A binder at this site on a DinB family protein faces a mixed chemical problem: histidines and an aspartate on helices lie alongside nonpolar side chains and loops with exposed amides and backbone. Covering the nonpolar surface risks burying polar groups without partners.

The target sequence: MHTLASQLIAEITAFERQFHEGHISGFEVKSGESIWSKKEILGHLIDSARYNLERFTEIQYAENPYTVRQYNQDKQVKANQYQQRESSELLLLWSALNRQIAFIMQCQTTETLALPLLLPDGTTSDLRFLMTDYIHHIQHHLIEIRK

The starting nanobody: QVQLVESGGGLVQAGDSLRLSCAASGRTFSIYADGWFRQALGKEREFVAVITSSGDDTYYTDSVKGRFTISRDNAKNTVYLQMNSLKPEDTAVYYCARSWNPFNDDLESVNSYDYWGQGTQVTVSS

All structures were generated by modelling, and the effects on binding were predicted from those interfaces rather than measured. Residues are numbered sequentially along each chain, not by an antibody convention.

At the start, the binder's CDR3 made most of the contacts. Its Phe103 sat among target Arg55, Val68, Leu119, Pro120 and Leu130, its residues 102 to 106 followed the target's Gln70–Asp74 stretch, and its Trp100 lay against target Asp133, His136, His137 and His140.

The first trial, Phe29→Met/Ser53→Phe/Asp105→Asn/Asn111→Gln, made the modelled interface deteriorate sharply. In CDR1, Phe29 had rested on target His136, while Ser53 in CDR2 only grazed Asp121. In CDR3, Asp105 had hydrogen-bonded to the target backbone at Tyr71 and Asn72, and Asn111 to Asp74 and the backbone of Ser34 and Trp36. A longer glutamine might miss those partners, but the variant could not be placed reliably, and no single edit could be blamed.

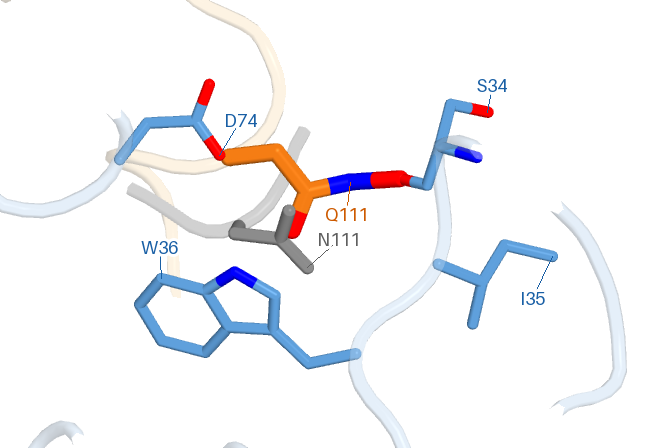
Asn111→Gln beside target Ser34, Ile35, Trp36 and Asp74, with the old side chain gray, the new one orange and target residues blue. In every panel, a dashed line is a polar contact in that particular model; some don't hold up in repeat predictions, and the text doesn't count them.

With Asn101→His/Tyr115→Thr, both in CDR3, the modelled interface deteriorated. Asn101 had brushed target Gln73 and His137, and Tyr115 had leaned on His140. Threonine would offer that histidine less surface, although the pose was too uncertain to confirm this.

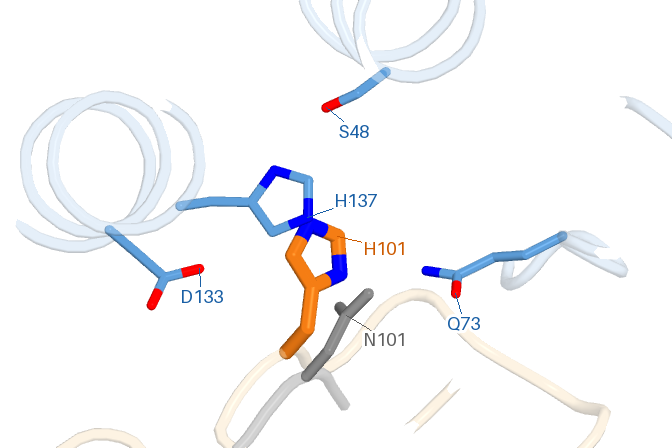
Asn101→His near target Ser48, Gln73, Asp133 and His137.

Tyr32→Asn/Asn104→Thr also left the modelled interface poorer. Tyr32 in CDR1 had hydrogen-bonded to target Gln70, and Asn104 in CDR3 to the backbone of Gln73. Both replacements were polar but shorter, so they may have lacked the reach; again, no dependable pose emerged.

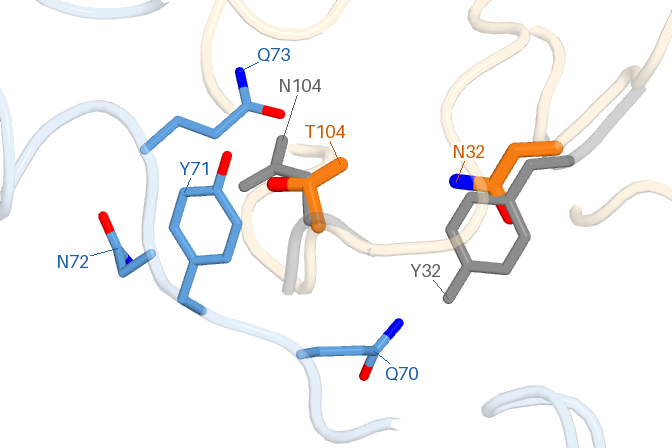
Asn104→Thr and Tyr32→Asn along target Gln70, Tyr71, Asn72 and Gln73.

Pro102→Ile, in CDR3, improved the modelled interface and became the incumbent. Isoleucine kept the backbone hydrogen bond to target Gln70 and added contact with Leu119, Pro120 and Asp121. Binder Asn101 gained a hydrogen bond to Gln73, while Trp100 drew away from Asp133, His136 and His137. The projecting aliphatic side chain probably covered nonpolar surface that the compact proline ring could not.

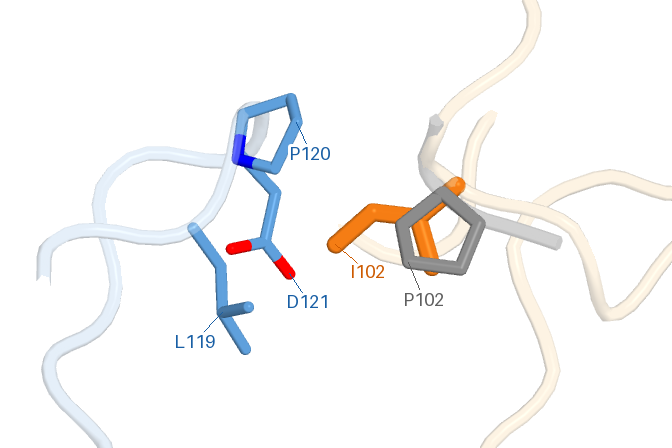
Pro102→Ile beside target Leu119, Pro120 and Asp121.

A large deterioration of the modelled interface followed Asp105→Phe/Asp114→Gly. Aspartate 105 had nestled against target Gln70, Tyr71 and Asn72, whereas phenylalanine only skimmed that stretch and lost the backbone hydrogen bonds. Glycine gave up the hydrogen bond from Asp114, also in CDR3, to His140. Binder Tyr32, Asn101 and Phe103 lost hydrogen bonds too, suggesting a shifted pose that new contacts from Ile31 and Trp100 did not make up for.

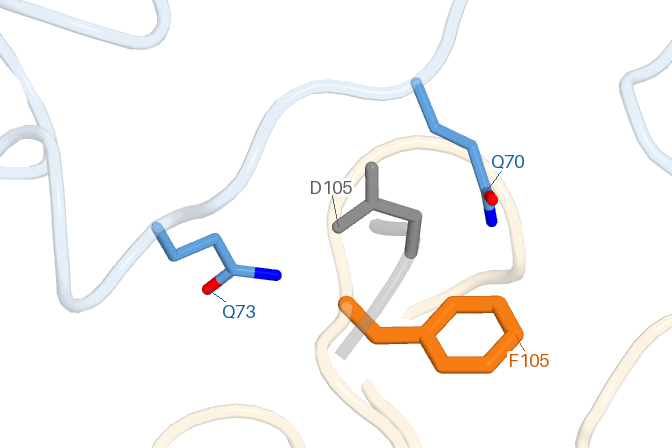
Asp105→Phe near target Gln70 and Gln73, with the old binder laid onto the new pose.

The next trial combined Tyr32→Ala/Ile102→Val/Asp105→Tyr/Asp114→Ser, and the modelled interface deteriorated severely. Ala32 no longer reached target Gln70, Val102 kept just a faint touch on Pro120, and Tyr105 lay against Gln70 without the aspartate's hydrogen bonds. Ser114 preserved the bond to His140. As in the previous trial, an aromatic residue at 105 coincided with loss of backbone pairing between binder Phe103 and target Tyr71, hinting that a ring fitted poorly there.

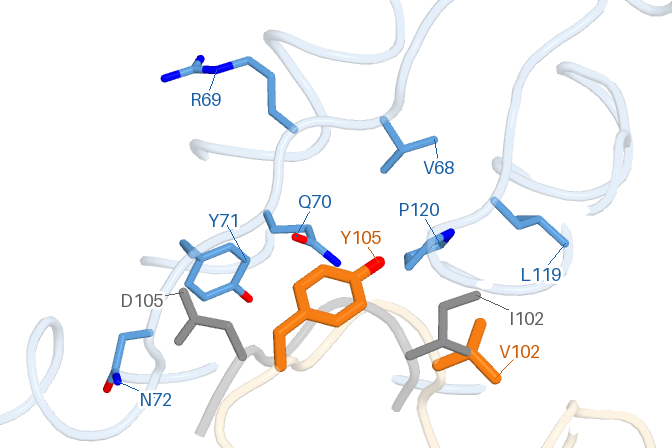
Asp105→Tyr and Ile102→Val among target Val68, Arg69, Gln70, Tyr71, Asn72, Leu119 and Pro120.

Trp100→Leu left the modelled interface essentially unchanged, and the incumbent stayed. Tryptophan had by then retained only its contact with target His140, and leucine made no lasting contact at all. The large ring apparently contributed little in this setting.

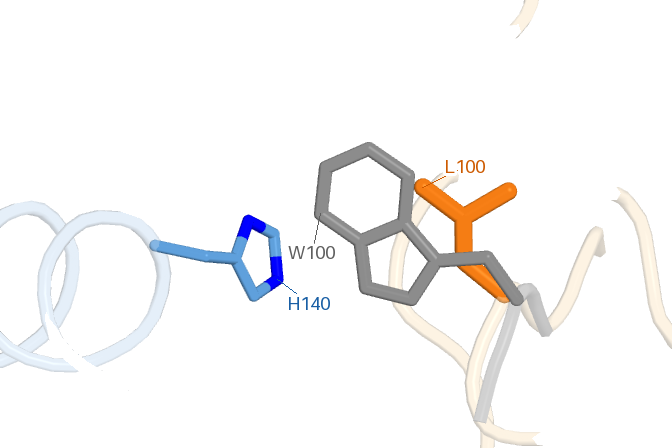
Trp100→Leu beside target His140.

Under Trp100→Ser/Ile102→Leu/Phe103→Leu/Ser109→Phe, the modelled interface deteriorated greatly. No trustworthy pose was found for these CDR3 edits. Removing the Phe103 ring from its largely nonpolar pocket could have been costly, as could replacing the small Ser109 next to target Asp74 with a bulky hydrophobe, but the effects could not be separated.

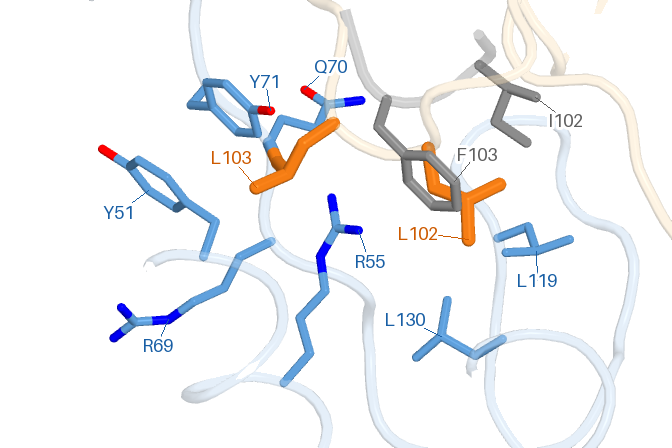
Phe103→Leu and Ile102→Leu among target Tyr51, Arg55, Arg69, Gln70, Tyr71, Leu119 and Leu130.

Ser30→Arg/Ser54→Arg improved the modelled interface, and both edits were carried forward. Neither serine had held a steady contact. From CDR1, Arg30 now formed a salt bridge with target Asp133, and from CDR2, Arg54 lay along Asp121 and Thr123. Long, positively charged side chains plausibly suited this acidic surface, though their separate shares were unknown.

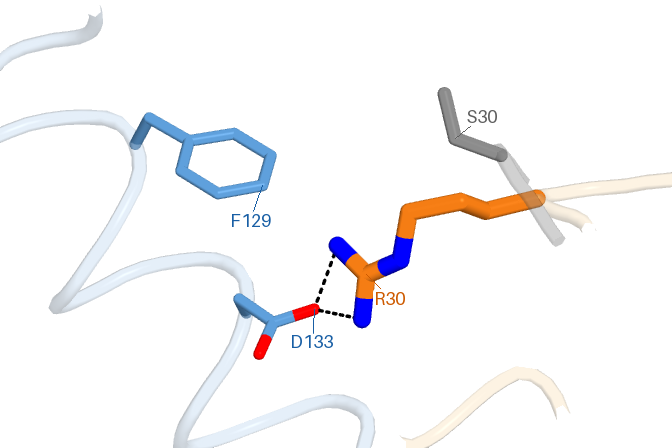
Ser30→Arg near target Phe129 and Asp133.

With Trp100→Arg, the modelled interface deteriorated. Arginine exchanged the contact with target His140 for one with His136 and a salt bridge to Asp133, while binder Tyr32 lost its hydrogen bond to Gln70. Since leucine had been tolerated here, the missing ring was an unlikely cause. More probably, the extra charge added little at an aspartate already served by Arg30 and disturbed contacts elsewhere.

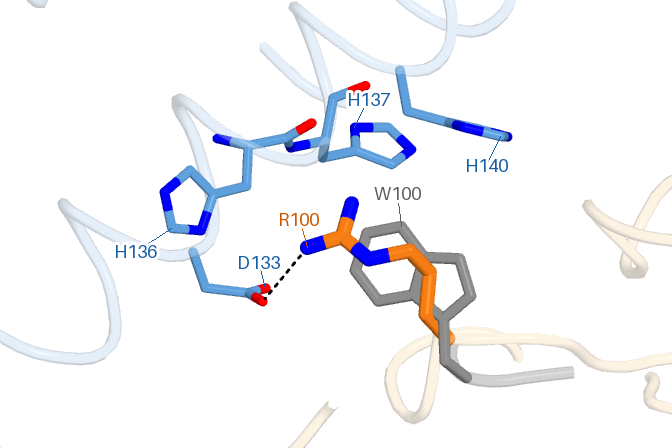
Trp100→Arg among target Asp133, His136, His137 and His140.

The modelled interface improved with Phe29→Tyr/Ser53→Phe/Asp57→Asn/Ser99→Thr, and the whole set entered the incumbent. Phe29 had been only loosely touching target Asp133 and His136; tyrosine settled against the histidine and hydrogen-bonded to the aspartate. Binder Ser109 also gained a hydrogen bond to Asp74. Positions 53 and 57 in CDR2 and 99 in CDR3 had no stable target contact before or after, making the new hydroxyl the most visible explanation, though it was not isolated.

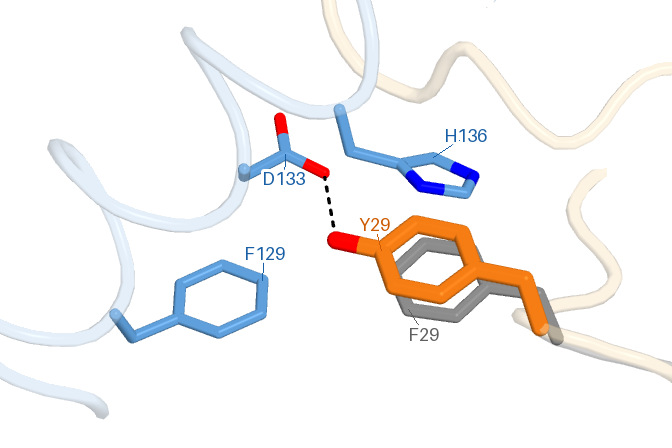
Phe29→Tyr beside target Phe129, Asp133 and His136.

Tyr32→Leu alone caused the modelled interface to deteriorate steeply. Leucine could not replace the hydrogen bond to target Gln70. Binder Ile102 also lost its backbone bond to Gln70 and its contact with Pro120, and Arg54 left Thr123, while Arg30 and Ile102 picked up Phe129. Tyr32 therefore seemed to help hold the neighbouring loops in position.

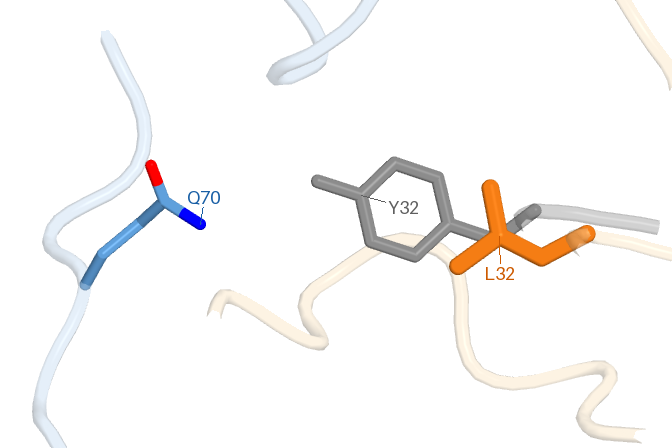
Tyr32→Leu near target Gln70.

Ile102→Leu/Phe103→Tyr brought an improvement in the modelled interface and became the incumbent. Leucine kept isoleucine's contacts with target Gln70, Leu119 and Pro120. Tyr103 gave up Leu119 but stayed against Val68, Pro120 and Leu130, kept its backbone pairing with Tyr71, and added a hydrogen bond to Asp133. The pocket appeared to suit a ring with a polar tip, although the leucine may also have contributed.

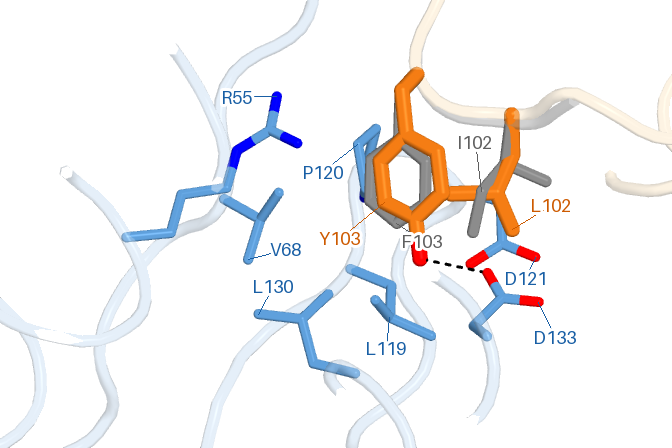
Phe103→Tyr and Ile102→Leu among target Arg55, Val68, Leu119, Pro120, Asp121, Leu130 and Asp133.

After Tyr29→Ser, the modelled interface deteriorated. Serine reached neither target Asp133 nor His136, and binder Ser109 lost its hydrogen bond to Asp74. A hydroxyl at 29 evidently needed the ring to carry it to the helix and supply contact surface.

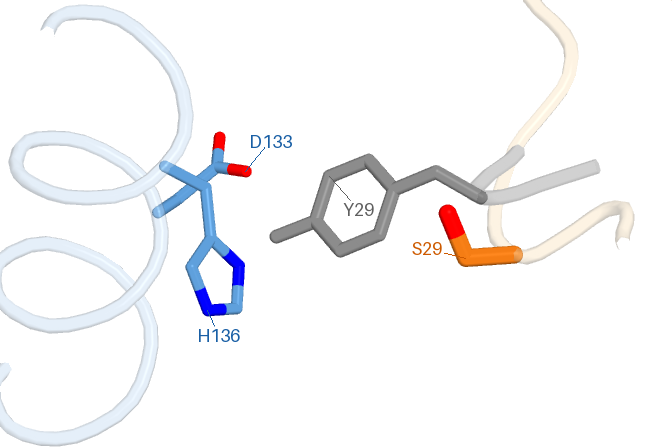
Tyr29→Ser near target Asp133 and His136.

Arg30→Lys/Leu102→Ile/Asp106→Val/Ser109→His made the modelled interface deteriorate markedly. Lys30 hydrogen-bonded to target Thr123 instead of pairing with Asp133, and binder Tyr29 lost its hold on Asp133 and His136. Ile102 matched leucine's contacts. In CDR3, Val106 removed a negative charge near Asp74 but sacrificed a hydrogen bond to Asn72, and His109 touched Asp74 without serine's hydrogen bond. The lost polar contacts probably outweighed any relief of repulsion.

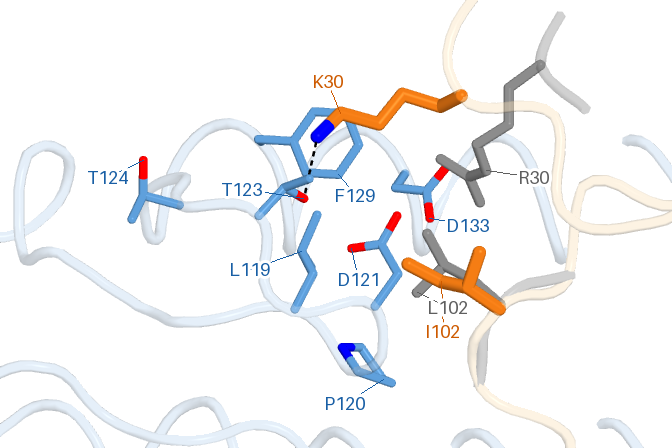
Leu102→Ile and Arg30→Lys among target Leu119, Pro120, Asp121, Thr123, Thr124, Phe129 and Asp133.

The best design overall carried Phe29→Tyr/Ser30→Arg/Ser53→Phe/Ser54→Arg/Asp57→Asn/Ser99→Thr/Pro102→Leu/Phe103→Tyr. Its modelled interface was confidently placed and greatly improved over the start.

Its sequence: QVQLVESGGGLVQAGDSLRLSCAASGRTYRIYADGWFRQALGKEREFVAVITFRGDNTYYTDSVKGRFTISRDNAKNTVYLQMNSLKPEDTAVYYCARTWNLYNDDLESVNSYDYWGQGTQVTVSS

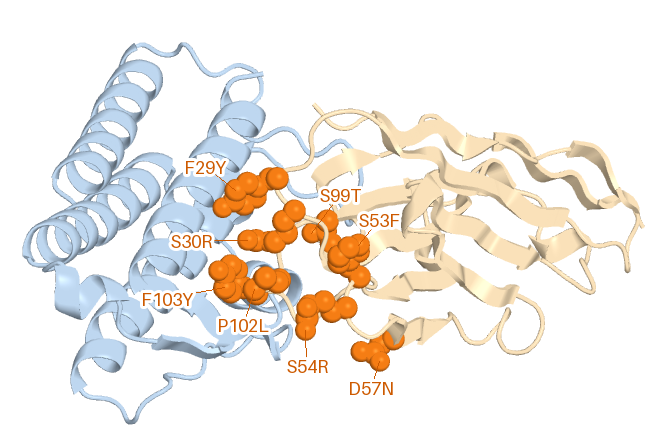
The whole final complex, with the target pale blue, the binder pale orange and side chains that differ from the start as orange spheres.

For this target, the predictions favor a binder that keeps CDR3 hydrogen-bonded along the Gln70–Asp74 stretch, with tyrosine at binder position 32 holding Gln70. They favor leucine or isoleucine at 102 against target Leu119 and Pro120, and an aromatic ring at 103. Target Asp133 was best served by tyrosines at 29 and 103 together with arginine at 30, while arginine at 54 engaged Asp121 and Thr123. Small polar residues at 104, 105, 106, 109, 111 and 114 are worth keeping, though they were only changed in combinations. The predictions argue against shortening Tyr29 or Tyr32, against arginine at the otherwise more forgiving position 100, and, less directly, against bulky rings at 105 and 109.